# An antibody Fv against a bacterial HTH cro/C1-type domain

The binder covers a largely helical surface of a bacterial HTH cro/C1-type domain-containing protein, where exposed hydrophobic side chains lie among polar residues and are bordered by loops. All structures and binding outcomes described here come from computation, not experiment.

Target: MHNKIVVCRAEKGWTQEELATRVGVSRQTIATLEKNKYNPSLILAFKIANVFEKPLTDVFDYLEE

Starting Fv: VH: EVQLVQSGAEVKKPGSSVKVSCKASGGNLRYILISWVRQAPGQGLEWMGVILVSDGEANYAQKFQGRVTITADESTSTAYMELSSLRSEDTAVYYCARLVYVETSEKLEWYWGQGTLVTVSS VL: NFMLTQPHSVSESPGKTVTISCTRSSGSIGDYTVQWYQQRPGSAPTTVIYDNSYRASGVPDRFSGSIDSSSNSASLTISGLKTEDEADYYCQSDDGFVDEVVFGGGTKLTVL

Modelled complex:
């Protein structure tokens, strides 16, 4: 899975910490997701997309294949 | 105003199935994530699963895997929970809950439906 | 795969303060949000606290939520207790990498 969290966060002008606070997770969780090592839960993916005010598929390419 | 309206109470026989609906209104209807939670009489809250209405993608609590099916109709902003092979211990109030972005706090809050009583008796 | 543990019941007199605890068995409680729900007999749950410490609309400021990393727990504190606060209270949290929503066992608050 590929995600655009770094891009979306940069568009908002947010640090990892600022995104983490809005989503309700640790900064480390955001950092882990930005490395594309682990997929988020459906609930976490939804939270991230909502705070960016974007459709989930604009932030996460989980349906690419 | 965010609201969740569930279908009415049902009485079912053992071995049958029940399908409960949950219609979302208010807020941004392009973003509907619904959890299903049940509560047996005198018992606590028990999570059953979750669905993203736009994609129809659902995930289930391990306890209910194989007996519960959660579906959605994006065009009506409605989620459904179907529980099969009903037993007397499935008698419970079934709730839906929606995760909604609250702009004033910039945080996410769960909103609850009114509940649907399902009674399983012979 | 984690549990949230609450006391089974608490009681306190009107006008006093009560704290209901919610301890997470694994994972750091600070890595995910904690919600608190109030449920009166015969009614659906309603949110009183979301995202650890935010009050839901219409909830009086005598309700507050907090987390404590050292004990890996959340707390719901209700000051100036009123008889109308008598209800069941549930904490809830999740996991960021597994779709799992967990409720505490619930706490019955009696206002004597």
């Amino acid at each position: 899975m590929h995600n655009k969290i770094v891009v979306c966060r940069a568009e908002k002008g947010w640090t990892q910490e600022e995104l983490a606070t809005r989503v309700g997770v640790s900064r480390q969780t955001i950092a882990t997701l930005e490395k594309n090592k682990y997929n988020p839960s459906l609930i976490l993916a939804f939270k991230i997309a909502n705070v960016f005010e974007k459709p989930l598929t604009d932030v996460f390419d989980y349906l690419e294949e | 105003e965010v609201q969740l309206v569930q279908s009415g109470a049902e009485v079912k026989k053992p071995g049958s199935s029940v399908k409960v609906s949950c219609k979302a209104s208010g807020g941004n209807l392009r973003y509907i994530l619904i959890s299903w939670v049940r509560q047996a009489p005198g018992q606590g809250l028990e999570w059953m699963g979750v669905i993203l209405v736009s994609d129809g993608e659902a995930n289930y609590a391990q306890k209910f895997q194989g007996r519960v099916t959660i579906t959605a109709d994006e065009s009506t902003s409605t989620a459904y929970m179907e529980l099969s092979s009903l037993r007397s211990e499935d008698t419970a109030v079934y709730y839906c809950a929606r995760l909604v972005y609250v702009e004033t706090s910039e945080k996410l809050e769960w909103y609850w439906g009114q509940g649907t009583l399902v009674t399983v008796s012979s | 795969n984690f549990m949230l543990t609450q006391p089974h019941s608490v009681s306190e007199s009107p006008g006093k303060t009560v704290t209901i605890s919610c301890t997470r068995s694994s994972g750091s409680i600070g890595d995910y949000t904690v919600q608190w729900y109030q449920q009166r007999p015969g009614s659906a749950p309603t949110t009183v606290i979301y995202d650890n410490s935010y009050r839901a609309s219409g909830v009086p400021d005598r309700f507050s939520g907090s987390i404590d990393s050292s004990s890996n727990s959340a707390s719901l504190t209700i000051s100036g207790l009123k008889t109308e606060d008598e209800a069941d209270y549930y904490c809830q949290s999740d996991d960021g990498f597994v779709d799992e929503v967990v409720f505490g066992g619930g706490t019955k608050l009696t206002v004597l």

Binder residues are marked HC (heavy chain) or LC (light chain), and unmarked residues belong to the target. Numbering is sequential along each chain. Each round makes one mutation in the template, the best design so far.

## HC CDR1 and the LC loops

Round 1 makes HC Y31F in CDR1. The tyrosine lies against Phe46, Asn50, Lys54 and Pro55 and hydrogen-bonds to the Lys54 backbone. The predicted binding outcome, relative to the template, is a large loss. The variant cannot be placed reliably on the target. Phenylalanine lacks only the hydroxyl, so the bond to Lys54 is probably an important anchor.

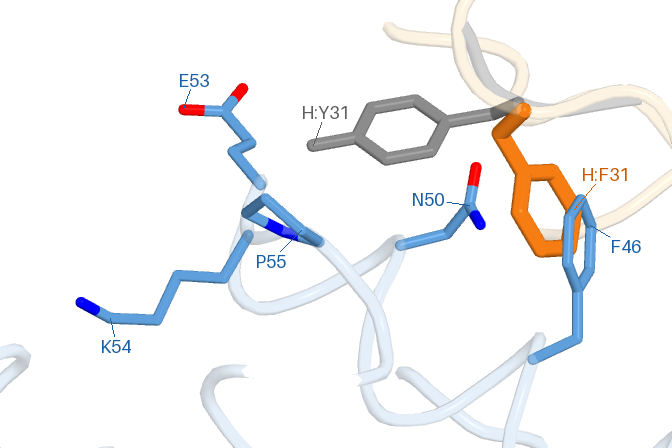
HC Y31F, overlaid on the template's pose, with the old side chain gray, the new one orange, and target Phe46, Asn50, Lys54 and Pro55 blue. The close-ups each come from a single predicted structure, whose polar contacts are dashed; the discussion ignores those that don't recur across predictions.

Round 2 makes LC D95Y in CDR3, where the aspartate only grazes Ser41. The modeled complex suggests that the mutation loosens binding. The tyrosine finds no stable partner, and neighboring LC Gly96 loses its backbone-to-backbone hydrogen bond with Ser41. The bulky ring may shift the loop.

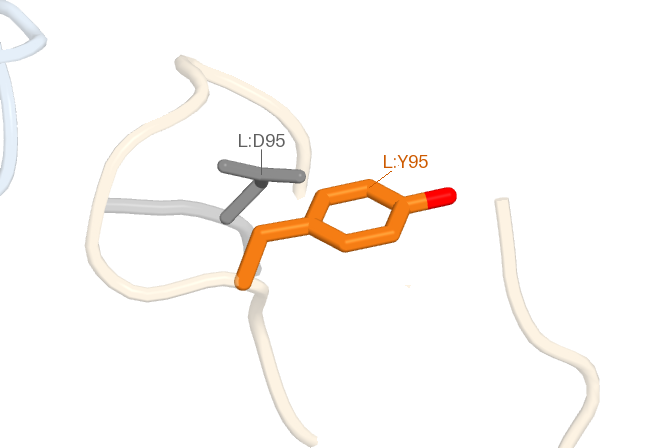
LC D95Y, with no target residue near enough to draw.

Round 3 tests LC D31H in CDR1, replacing an aspartate that touches and hydrogen-bonds to Ser26. The computed verdict on binding is steady, and the template stays. Histidine still rests on Ser26 and bonds to it backbone to backbone, a link that should depend little on the side chain.

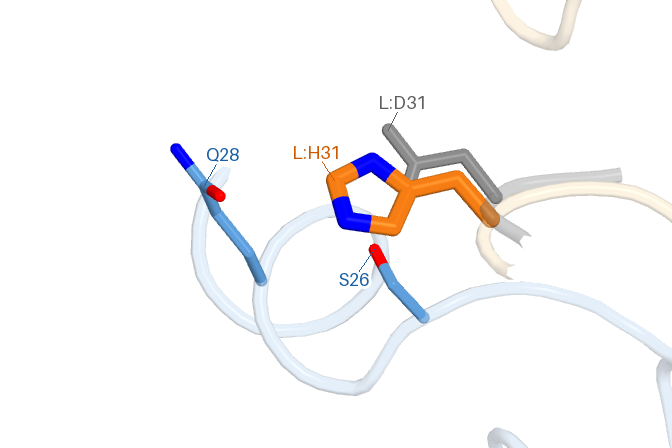
LC D31H beside target Ser26 and Gln28.

## The hydrophobic center and its flanks

Round 4 introduces HC L33I in CDR1, where leucine contacts Leu42, Ile43 and Phe46. Predicted binding goes down sharply, and no dependable bound arrangement emerges. Isoleucine is just as large and similarly hydrophobic, which points to its shape, branched next to the backbone, as the problem.

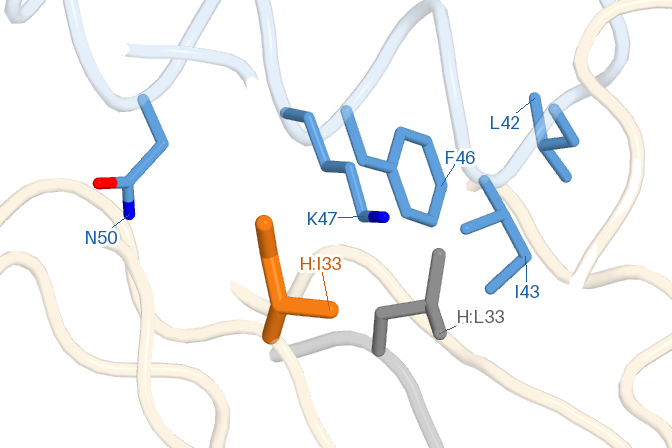
HC L33I facing target Leu42, Ile43 and Phe46.

Round 5 makes HC L99R in CDR3, at a leucine that sits against Phe46 and Lys47. With arginine, the modeled binder appears to hold the target far less tightly. Its placement is uncertain, but a positive charge plausibly fits poorly between an aromatic ring and a lysine.

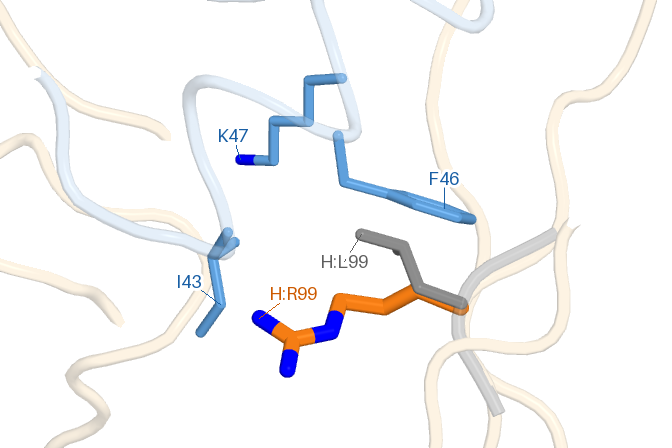
HC L99R, overlaid on the template's pose, near target Ile43, Phe46 and Lys47.

Round 6 replaces the same leucine, next to Phe46 and Lys47, through HC L99Y. In the model this appears to impair binding, though less severely than arginine. The pose is again unreliable. Both replacements are larger and more polar than leucine, suggesting a snug nonpolar site where charge adds a further penalty.

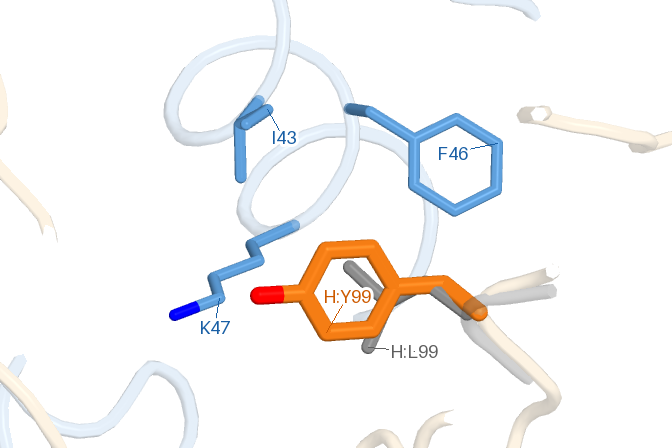
HC L99Y with target Ile43, Phe46 and Lys47.

Round 7 makes LC F97T in CDR3, removing a ring that contacts Thr29, Leu33 and Tyr38. Against the template, the computed binding outcome is a large loss. The complex has no well-defined arrangement, and threonine is probably too small and polar to cover the same patch.

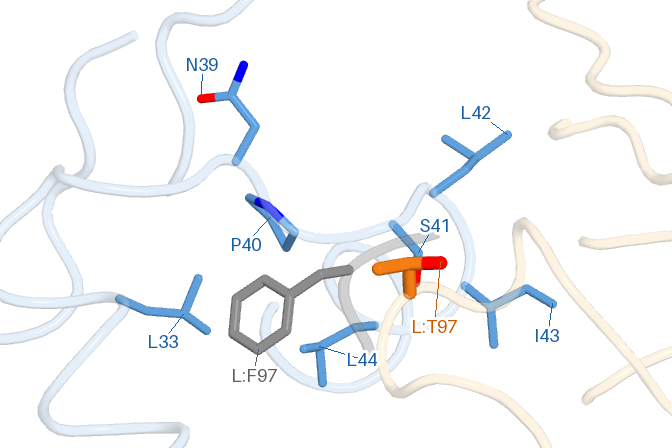
LC F97T, overlaid on the template's pose, near target Leu33 and Asn39 through Leu44.

Round 8 returns to the aspartate that bonds to Ser26, with LC D31N. The modeled complex suggests essentially no change in binding, so the starting design remains the template. Asparagine, like histidine, makes a main-chain hydrogen bond with Ser26. The negative charge seems dispensable here.

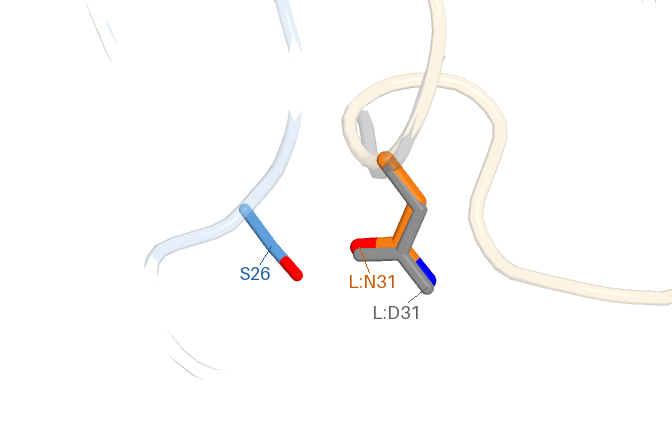
LC D31N beside target Ser26.

## The surface from Ser41 to Leu63

Round 9 introduces HC D55Y in CDR2, where the aspartate just brushes Leu63. The predicted verdict on binding is greatly improved, and this variant becomes the template. The tyrosine lies on Leu56 and Thr57. Elsewhere, HC Asn59 meets Leu42 and HC Leu108 meets Phe46, while HC Tyr31 loses its packing with Lys54 and HC Leu33 leaves Leu42. The ring likely buries nonpolar surface that a short, charged side chain leaves exposed.

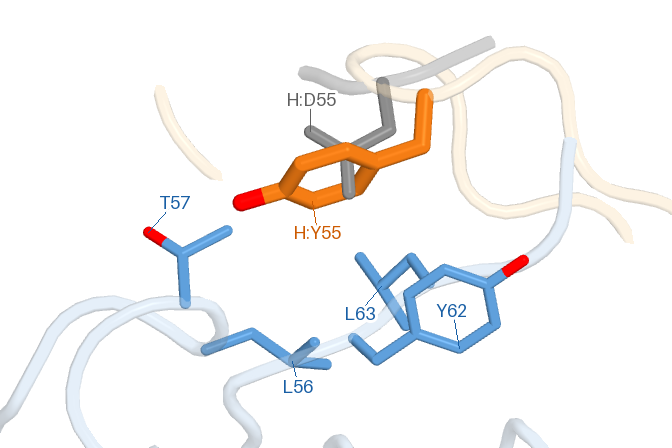
HC D55Y with target Leu56, Thr57, Tyr62 and Leu63.

Round 10 tests LC V98T in CDR3, at a valine in marginal contact with Ser41. Computed binding stays put, and the mutation is not kept. Threonine is equally peripheral, which may explain the tolerance. HC Trp110 gains contact with Ile43, LC Tyr32 meets Val25 and LC Thr33 bonds to Lys47, while LC Asp99 loses its bond to the Ile43 backbone.

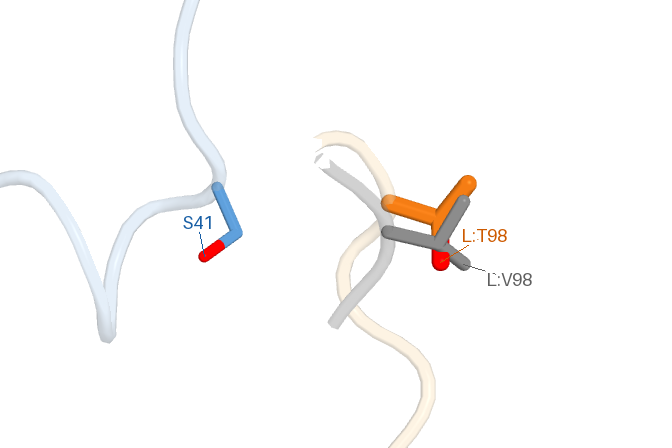
LC V98T near target Ser41.

Round 11 applies HC L33I to the current template, in which the leucine touches Ile43 and Phe46. With this mutation, the binder is predicted to bind much less tightly. Isoleucine keeps both partners, but HC Tyr101 and HC Leu108 lose Asn50, and LC Gly96 loses a hydrogen bond to Ser41. The local contacts do not explain the drop. As in round 4, the altered branching may be responsible, perhaps by changing how the Fv sits.

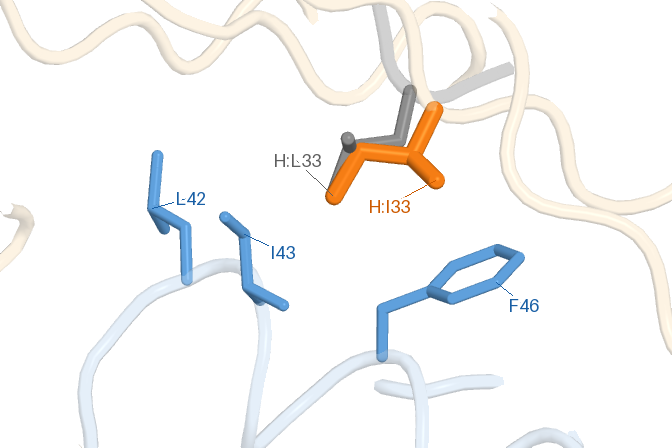
HC L33I alongside target Leu42, Ile43 and Phe46.

## HC CDR3 and the target helices

Round 12 makes HC L108F, at a CDR3 leucine contacting Phe46, Lys47 and Asn50. In the model this appears to enhance binding, and the variant becomes the template. Phenylalanine keeps those partners and reaches Val51, so its broader face probably covers the helix more fully. HC Tyr31 gains contact with Asn50 and a bond to the Lys54 backbone, and HC Trp110 meets Ile43. Packing is lost between HC Tyr31 and Pro55, HC Tyr101 and Asn50, and LC Asp31 and Ser26.

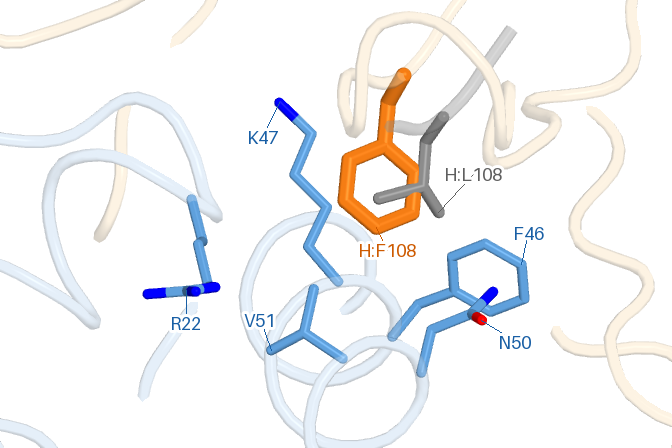
HC L108F with target Phe46, Lys47, Asn50 and Val51.

Round 13 tests HC K107R at the adjacent lysine, which hydrogen-bonds to the Thr21 backbone. The predicted binding outcome is a wash, and lysine stays. Arginine only skims Thr21 and Arg22, and a few contacts shift elsewhere. The bond to Thr21 therefore seems to contribute little.

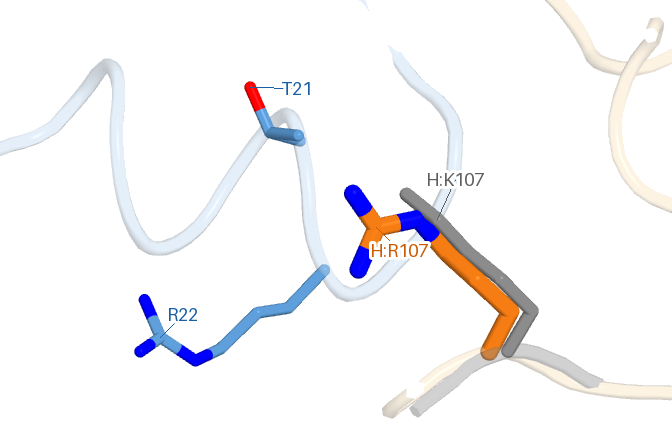
HC K107R near target Thr21 and Arg22.

## Around Ser41 and Leu42

Round 14 makes LC G96V in CDR3, where the glycine backbone pairs with that of Ser41. The modeled complex suggests that binding is about unchanged, and the template stands. Valine preserves the hydrogen bond and adds contacts with Val25, Thr29 and Leu44. The contacts do not reveal why this extra packing brings no gain.

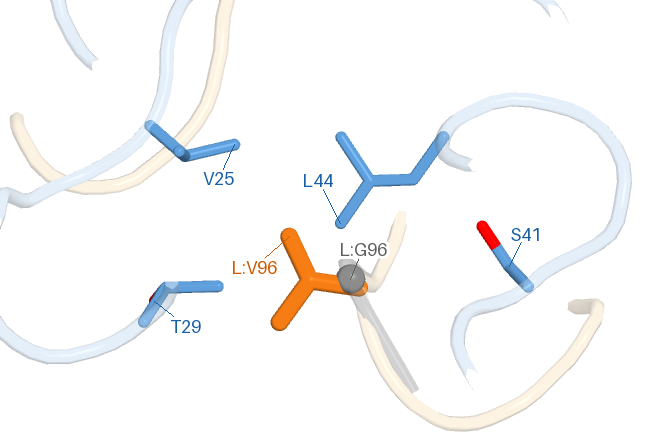
LC G96V among target Val25, Thr29, Ser41 and Leu44.

Round 15 introduces LC D99Y in the same loop. The aspartate touches Ser41 and Leu42 and bonds to the Leu42 backbone. The computed verdict on binding is steady, so the mutation is not retained. Tyrosine makes no lasting target contact, LC Asp95 loses its bond to Ser41 and LC Phe97 leaves Thr32. New contacts from HC Val50 to Leu42 and from LC Asp31 to Ser26 may compensate.

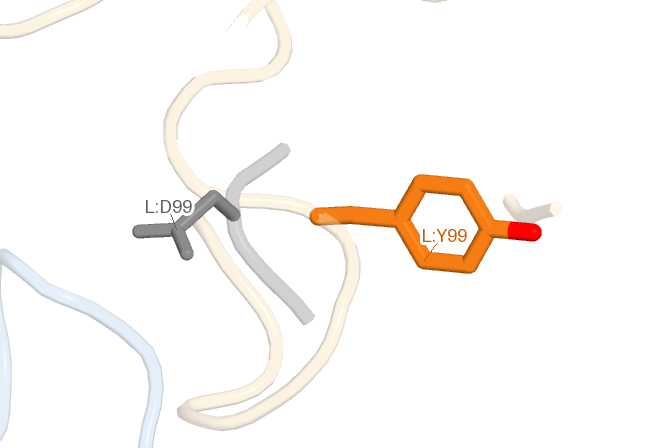
LC D99Y, with the template overlaid on the variant's pose and no target residue near enough to draw.

Round 16 makes HC V50M in CDR2, where valine scarcely reaches Leu42 and Ile43. Predicted binding stays put, as does the template. The longer methionine contacts both residues, but HC Asn59 loses Leu42, and HC Tyr31 and HC Leu52 lose Leu56, among other shifts. The mutation appears to trade one set of contacts for another.

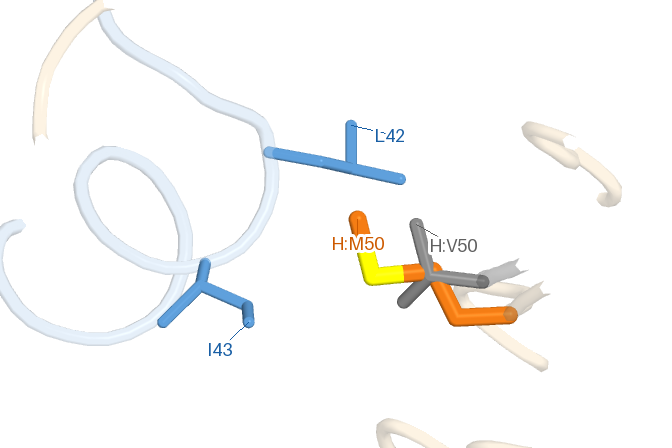
HC V50M beside target Leu42 and Ile43.

## The whole interface

The best design carries HC D55Y and HC L108F and is predicted to bind far better than the starting Fv.

Final Fv: VH: EVQLVQSGAEVKKPGSSVKVSCKASGGNLRYILISWVRQAPGQGLEWMGVILVSYGEANYAQKFQGRVTITADESTSTAYMELSSLRSEDTAVYYCARLVYVETSEKFEWYWGQGTLVTVSS VL: NFMLTQPHSVSESPGKTVTISCTRSSGSIGDYTVQWYQQRPGSAPTTVIYDNSYRASGVPDRFSGSIDSSSNSASLTISGLKTEDEADYYCQSDDGFVDEVVFGGGTKLTVL

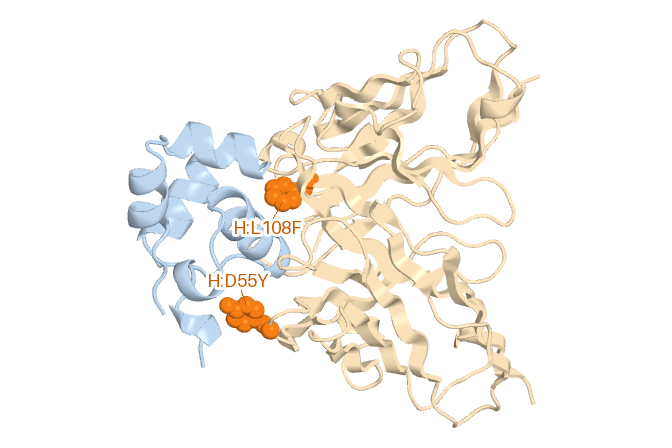
The final complex, with the target pale blue, the binder pale orange, and the HC D55Y and HC L108F side chains as orange spheres.

The predictions favor a closely fitted hydrophobic center surrounded by aromatic residues. Leucines at HC 33 and HC 99 suit the helix bearing Ile43, Phe46 and Lys47. Around them, the models prefer HC Tyr31 with its bond to the Lys54 backbone, HC Tyr55 over Leu56, Thr57 and Leu63, HC Phe108 extending to Val51, and LC Phe97 against Thr29, Leu33 and Tyr38.

The predictions disfavor isoleucine at HC 33, bulky polar or charged residues at HC 99, removal of the HC Tyr31 hydroxyl or the LC Phe97 ring, and tyrosine at LC 95. LC 31, 96, 98 and 99 and HC 50 and 107 tolerate the mutations tried, but added contacts there do not by themselves raise expected affinity.